Student: The target is a DUF3795 domain-containing protein from a Candidatus Bathyarchaeota archaeon.

Target sequence: MSEEVSLIAYCGRYCNVCEVYRGDIMEAIMELRNILETNQCVQRFVAREGLANFQKSLGSLLRVFGECRGCKRGGGDPLCEIRKCCLIKHLNLCIECDAVTCEKLSL

Starting binder sequence: SSEQRRVLRELLRVINRVIRYVKRGEADKVERLVPRIKRLMERGRGYVGRLVGFTHFTMLTVINGEMSAASALKALRKIRRFVRQELQ

Here is the predicted structure of the unmutated complex.
């Protein structure tokens, strides 16, 4: 399978326009974390409103989506239902499925 | 958006041509359409982008002999149905 074909996800999305593959998600989260770590006014608000779980959630997003080599190369959401379904059914694309109705196409 | 609808109309034209070429056993002529589908891949977003991606994958695999004509036609006709639904 060519490199170009491997950049087309099980859901049909092209990696080169995917915010995860491009690193846009990582860059946005890292910039937000930098602001949260350096602005004392924002830090006081976060502490006062009990938003510590928000910062843990940003860390979790970076661990999952910080680097991506493409959904067909182990990247992306490890729990992606479209990929799971395709792997179980031995499909290269979810559009190949013979299911009568499938909500995953509208995801 | 009006841009995504333009992508869909262009995609529909590509799909129709690919279907004709696959039915006639002319996979080499499908290769001529690869530059057009590549440009659509850069423009398509969300669900529209997925429809373009399904088409591009099918084109490349039929060109490479990795997908039979029957399987390609089944996939392309299904993709075409979804494209038409989005254009309604």

All structures and outcomes here are computed, not measured.

For the first trial, would ordering K38R with F54I give me a better binder?

Tutor: No, a far worse one is predicted. In the starting design, the binder's Lys38 in helix 2 forms a salt bridge with target Glu4, while Phe54 in helix 3 rests against target Cys11, Gly12, Leu93, Cys94, Ile95 and Leu105. The variant has no reliable placement, so its contacts are unknown. Arginine keeps the charge, which makes losing the broad aromatic ring the likelier problem.

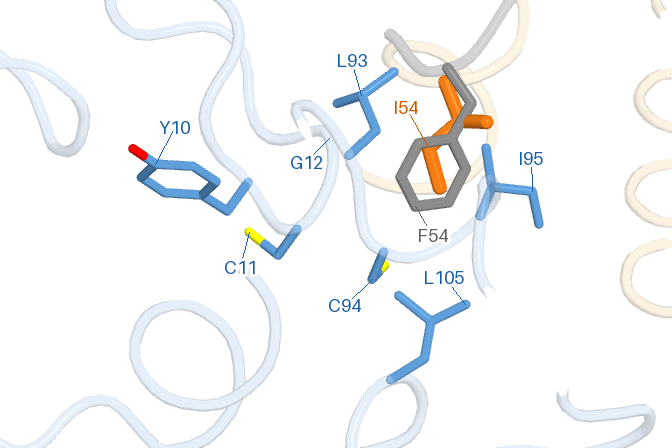
F54I near target Cys11, Leu93 and Ile95, with the old side chain gray, the new one orange and target residues blue. In every panel, a dashed line is a polar contact in that particular model; the text goes by what most predictions agree on, which may be fewer bonds.

Student: Summarise the binding consequence of K38R with F57N.

Tutor: Reduced binding is predicted. The binder's Arg38 preserves the salt bridge to target Glu4. In helix 3, Phe57 covers target Met1, Val5, Ile8, Asn92 and Leu93, but Asn57 reaches only Ile8 and Leu93. A small polar group probably covers this mostly hydrophobic patch poorly.

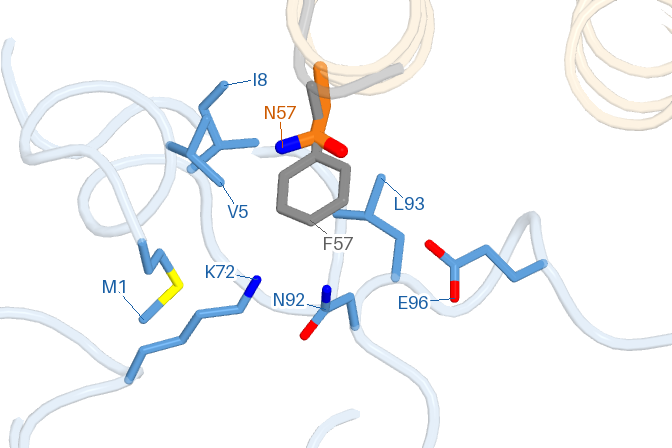
F57N near target Val5, Ile8, Asn92 and Leu93.

Student: Does R50K with F57L bring about stronger binding?

Tutor: No, predicted binding weakens sharply. The binder's Arg50, in helix 3, hydrogen-bonds to the backbone of target Cys11, Lys104 and Leu105. Lysine has the charge but lacks arginine's wide array of donors, and leucine is smaller than Phe57. Either could matter, and the model finds no dependable arrangement to inspect.

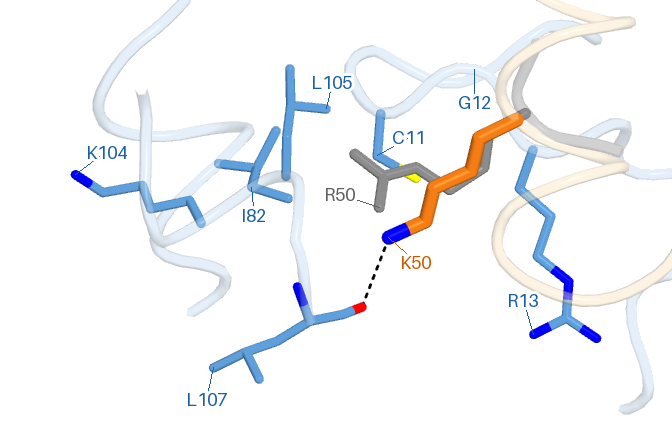
R50K near target Cys11, Lys104 and Leu105.

Student: Could Y47V with R50T give the binder a tighter hold?

Tutor: No, a looser hold is expected. The binder's Thr50 only grazes target Cys11 and Leu105, and the backbone hydrogen bonds disappear. Position 47, also in helix 3, hardly meets the target as either tyrosine or valine, so threonine's short reach is the likelier cause.

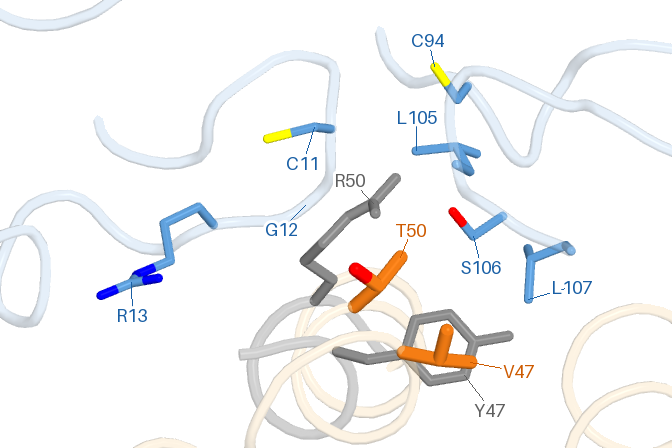
R50T and Y47V near target Cys11, Leu105 and Leu107.

Student: Does M41D with F57L reduce binding?

Tutor: Yes, the prediction is that it does. The binder's Met41, in helix 2, lies against target Ile8 and Tyr14, whereas Asp41 keeps only Tyr14. Leu57 retains target Val5, Ile8 and Leu93 but gives up Met1 and Asn92. Both mutations shrink the nonpolar contact, and their effects can't be separated.

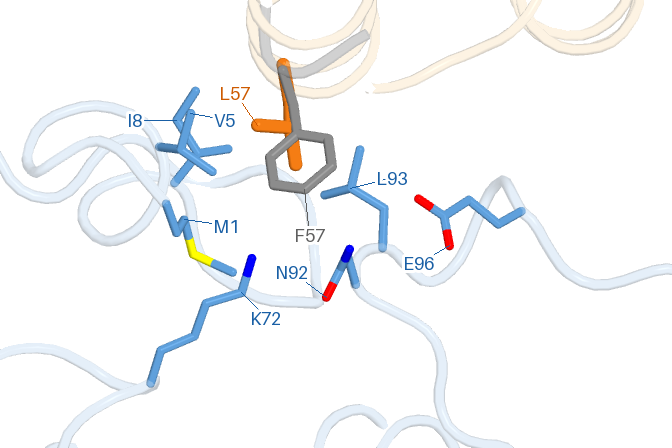
F57L near target Met1, Val5, Ile8 and Leu93.

Student: Can I order F57Y with A75K without worrying about losing binding?

Tutor: Yes, predicted binding improves. The binder's Tyr57 keeps a ring against target Val5, Ile8, Asn92 and Leu93, though it loses Met1. In helix 4, Ala75 has no lasting contact, but Lys75 reaches target Glu96, where opposite charges may help. Either mutation could be responsible, and both enter the parent sequence.

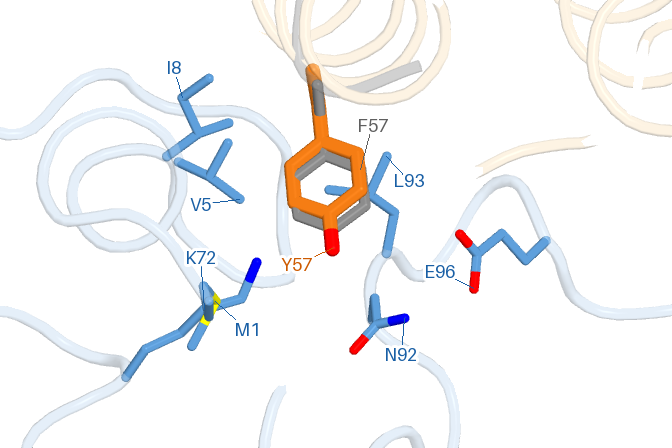
F57Y near target Val5, Ile8, Asn92 and Leu93.

Student: Would R50K, Y57F and K74R together give me a better binder than I have now?

Tutor: No, a worse one is predicted. In this parent, the binder's Arg50 bonds to the backbone of target Cys11, Lys104, Leu105 and Leu107, and Lys50 keeps only the Leu105 and Leu107 bonds. Phe57 trades target Ile8 for Glu96, while Arg74 in helix 4 loses Lys74's faint contact with target Asp98. The thinner hydrogen bonding is one plausible cause.

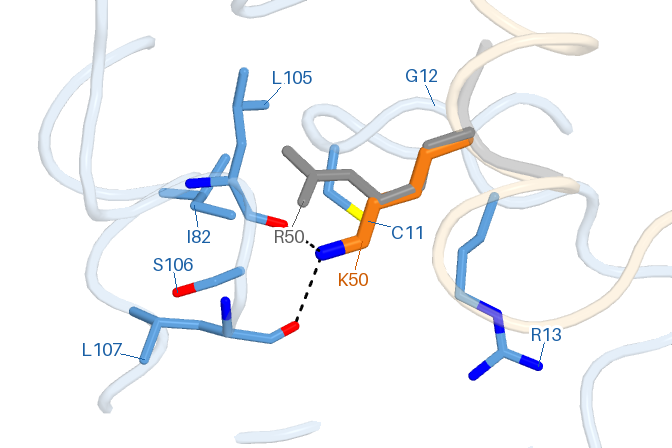
R50K near target Cys11, Leu105 and Leu107.

Student: What is the binding consequence of L60I with T61L?

Tutor: Predicted binding is essentially unaltered. In the binder's helix 3, Leu60 meets target Glu4 and Val5, while Ile60 meets only Val5. Leu61 brushes target Glu96, where Thr61 has no steady contact. Small gains and losses elsewhere may cancel, and the parent stays.

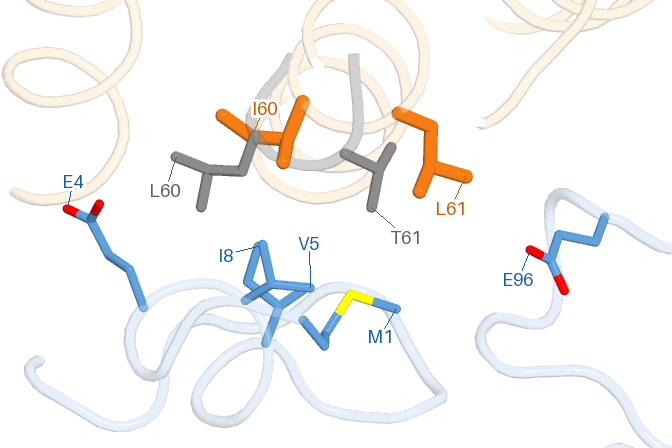
L60I and T61L near target Glu4, Val5 and Glu96.

Student: Does R50W with Y57F bind more strongly than the parent sequence?

Tutor: No, predicted binding weakens greatly, and no credible complex emerges. The starting binder docks with Phe57, so suspicion falls on Trp50. Its bulky, uncharged ring is unlikely to reproduce arginine's bonds to the target backbone.

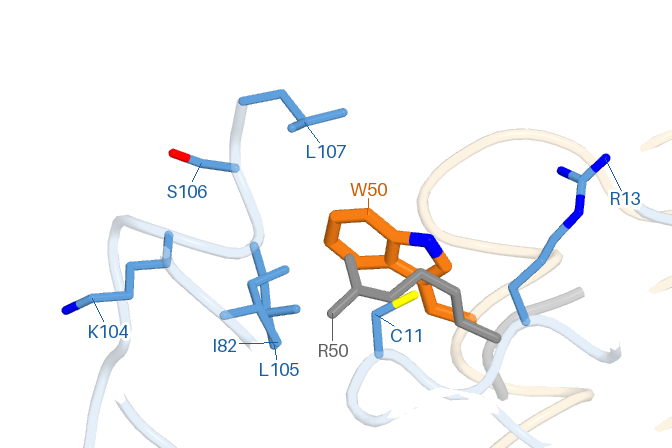
R50W near target Cys11, Lys104 and Leu107.

Student: Could R50K with F54Y tighten the hold?

Tutor: No, the modelled hold is much looser. Of Arg50's backbone bonds, the binder's Lys50 keeps only the one to target Leu107. Tyr54 gains bonds to the backbone of target Cys11 and Leu105, but loses Phe54's contact with Leu93 and Cys94. The hydroxyl may pull the ring from its hydrophobic seat, so new hydrogen bonds need not mean an improvement.

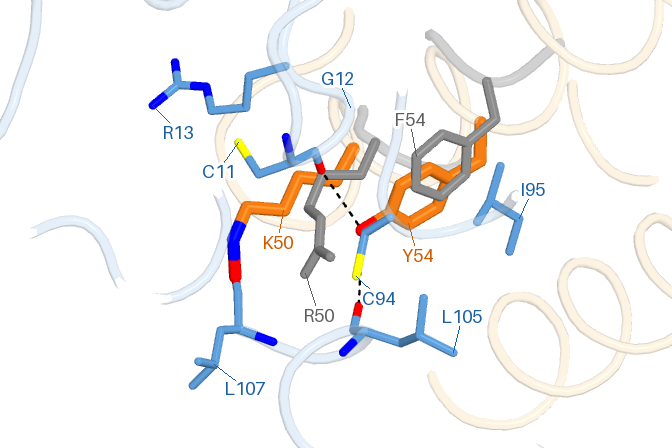
R50K and F54Y near target Cys11, Ile95, Leu105 and Leu107.

Student: Does R6E with L60Q reduce binding?

Tutor: No, predicted binding holds. The binder's position 6, in helix 1, has no lasting target contact with either charge. Gln60 loses target Glu4 but still leans on Val5, suggesting that this position tolerates a polar side chain. Neither mutation is kept.

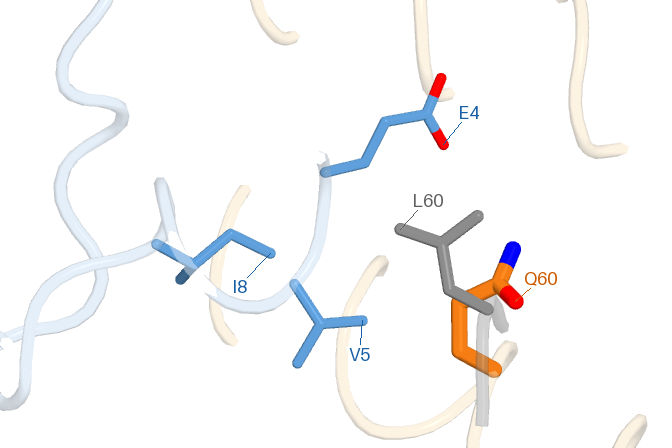
L60Q near target Glu4, Val5 and Ile8.

Student: Can I order Y47D with H56L without risking a loss of binding?

Tutor: Yes, binding is expected to improve. In the binder's helix 3, His56 touches target Ile8, while Leu56 spans Ile8 and Tyr14, a reasonable setting for a nonpolar side chain. Asp47 lies against target Leu107 in place of Tyr47's Leu105, and the binder's Phe82 in helix 4 makes the same switch. The credit can't be divided, and both mutations join the parent.

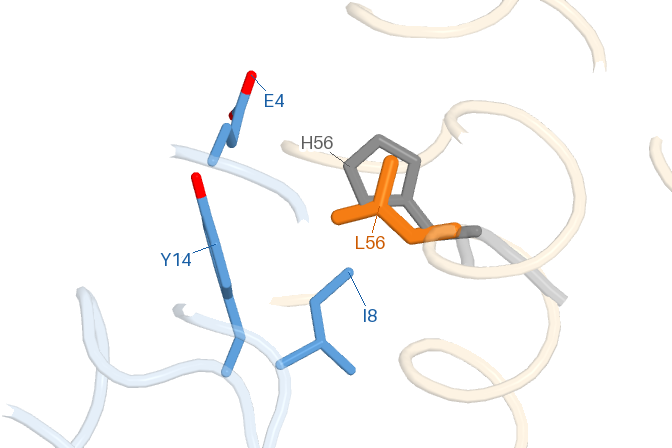
H56L near target Ile8 and Tyr14.

Student: Would ordering F54S with L60Q give me a better binder?

Tutor: No, a far worse one is predicted. The binder's Ser54 keeps only target Ile95 from the ring's broad footprint, and Gln60 again keeps Val5 but not Glu4. Since L60Q is tolerated alongside R6E, the space left by removing Phe54 is the probable cause.

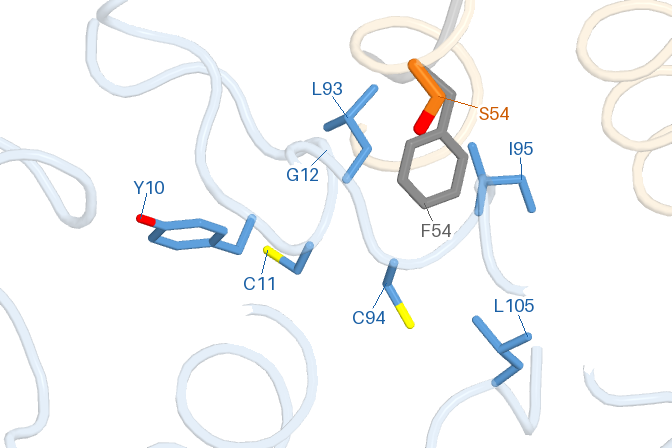
F54S near target Cys11, Leu93, Ile95 and Leu105.

Student: Summarise what Y57S with F82W does to binding.

Tutor: Computed binding is reduced. The binder's Ser57 retains target Ile8 and Leu93 but loses Val5 and Asn92. Trp82 stays on target Ile95 and exchanges Leu107 for Leu105. Poorer coverage at position 57 could explain the drop, though the larger ring at 82 may contribute.

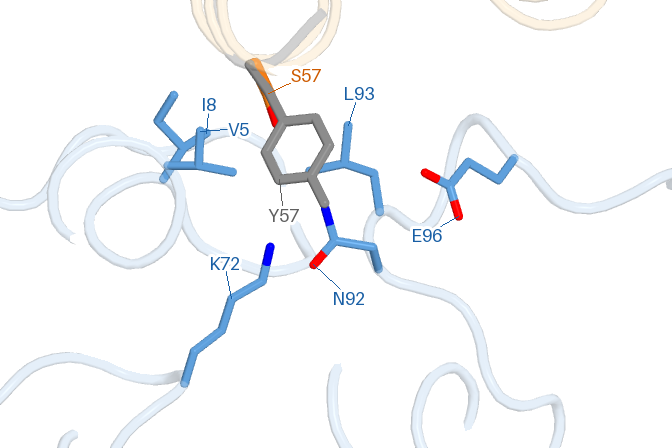
Y57S near target Val5, Ile8, Asn92 and Leu93.

Student: Does R50Q with F54M bring about stronger binding?

Tutor: No, predicted binding falls steeply. The binder's Gln50 still bonds to the backbone of target Cys11, but not Lys104. Met54 keeps target Leu93, Ile95 and Leu105 while losing Cys11, Gly12 and Cys94. Each substitute appears to do only part of the original residue's job.

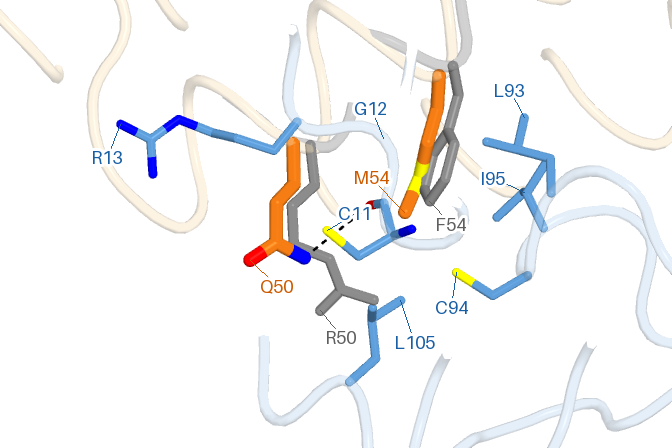
F54M and R50Q near target Cys11, Gly12, Leu93 and Ile95.

Student: Could M41A, L60I and E86R together give a tighter hold?

Tutor: Yes, a tighter hold is predicted. The binder's Ala41 keeps Met41's contact with target Tyr14, and Ile60 keeps Leu60's with Glu4 and Val5. In helix 4, Arg86 settles against target Leu107, which Glu86 only skims. The binder's Lys38 and Glu42 also gain target Tyr14 and Val17 respectively, perhaps because alanine lets helix 2 approach. No mutation is isolated, and all three enter the parent.

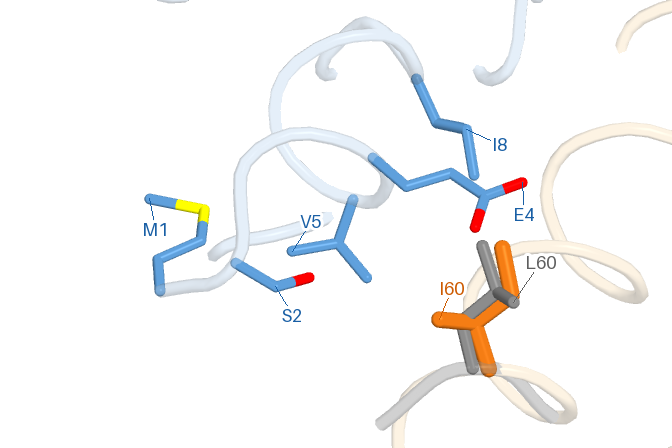
L60I near target Glu4, Val5 and Ile8.

Student: Does Y57N with I60Y reduce binding?

Tutor: No, predicted binding holds. The binder's Asn57 keeps target Ile8 and Leu93, and hydrogen-bonds to Asn92 and the Val5 backbone. Tyr60 keeps target Glu4 and swaps Val5 for Ile8. Those bonds, absent in the earlier Asn57 variant, and the nearby ring may compensate for losing Tyr57. The parent is unchanged.

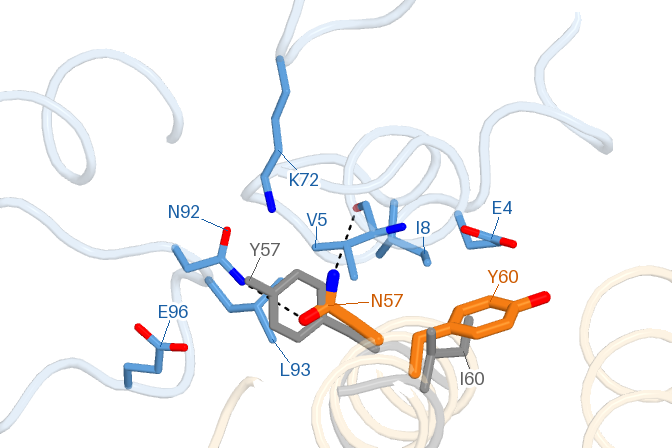
Y57N and I60Y near target Glu4, Val5, Ile8 and Asn92.

Student: Can I order G53M with T61L without worrying about binding?

Tutor: No, a large drop is predicted. The binder's Gly53, in helix 3, sits just within reach of target Ile8 and Gly12, and Met53 presses on both plus Tyr14. Leu61 brushes target Glu96 instead of Thr61's Val5. The binder's Lys38, Glu42 and Arg50 lose their packing against target Tyr14, Val17 and Cys11. Since T61L is tolerated alongside L60I, methionine probably crowds a close fit.

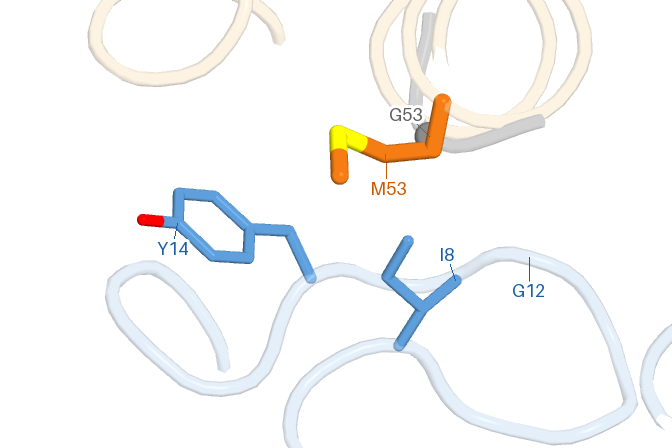
G53M near target Ile8, Gly12 and Tyr14.

Student: Would D47Y, I60L and E66I together give me a better binder?

Tutor: No, an equivalent one is predicted. The binder's Tyr47 rests on target Leu105, where Asp47 skims Ser106 and Leu107, and Leu60 matches Ile60's contacts. Ile66, in a loop, loses a faint contact with target Ser2. The parent stays. Reverting positions 47 and 60 at no apparent cost hints that their partner mutations matter more in the earlier gains.

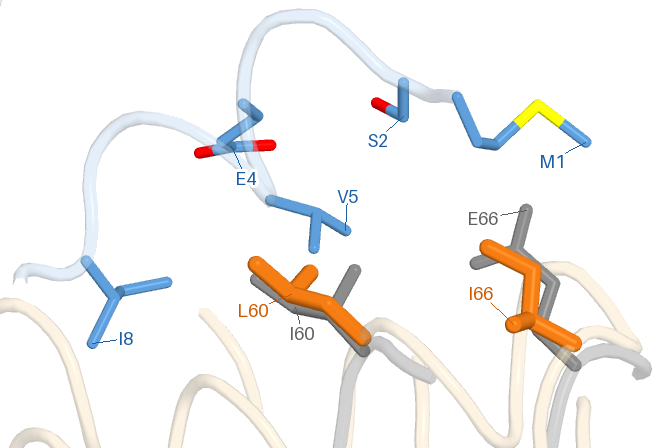
I60L and E66I near target Ser2, Glu4 and Val5.

Student: Which design is best overall?

Tutor: The one carrying M41A, Y47D, H56L, F57Y, L60I, A75K and E86R. It is predicted to bind far better than the start, with a confidently modelled interface.

Final binder sequence: SSEQRRVLRELLRVINRVIRYVKRGEADKVERLVPRIKRLAERGRGDVGRLVGFTLYTMITVINGEMSAASALKKLRKIRRFVRQRLQ

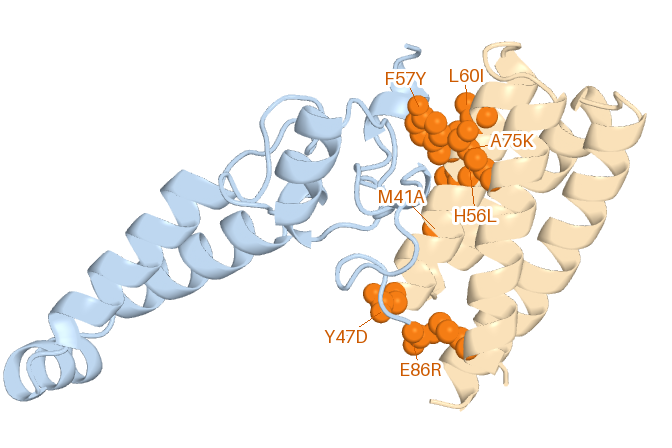
The whole final complex, with the target pale blue, the binder pale orange and side chains that differ from the start as orange spheres.

Student: What does this target want from a binder?

Tutor: The predictions favor a core on the binder's helix 3. Arg50 supplies long-reaching hydrogen bonds to the backbone of target Cys11 and Lys104, and Phe54 lays a nonpolar ring across target Cys11, Gly12, Leu93 and Ile95. Every variant replacing either fares worse, although each carries another mutation too. Between them, position 53 seems best left as glycine.

The models also favor Tyr57 over target Val5, Ile8, Asn92 and Leu93, with nonpolar Leu56 against Ile8 and Tyr14. Smaller residues at 57 accompany losses, except for asparagine paired with Tyr60. Binder positions 47 and 60 appear more forgiving.

On one flank, the favored design has Lys38 paired with target Glu4, a small Ala41 beside Tyr14, and Glu42 against Val17. On the other, it has Lys75 by target Glu96, Lys78 bonding to the Ile95 and Cys97 backbone, Ile79 and Phe82 on Ile95, and Arg86 on Leu107. Several of these are never varied, and none is varied alone.

The predictions argue against replacing Arg50, even with lysine, against shrinking Phe54 or giving it a hydroxyl, and against adding bulk at position 53.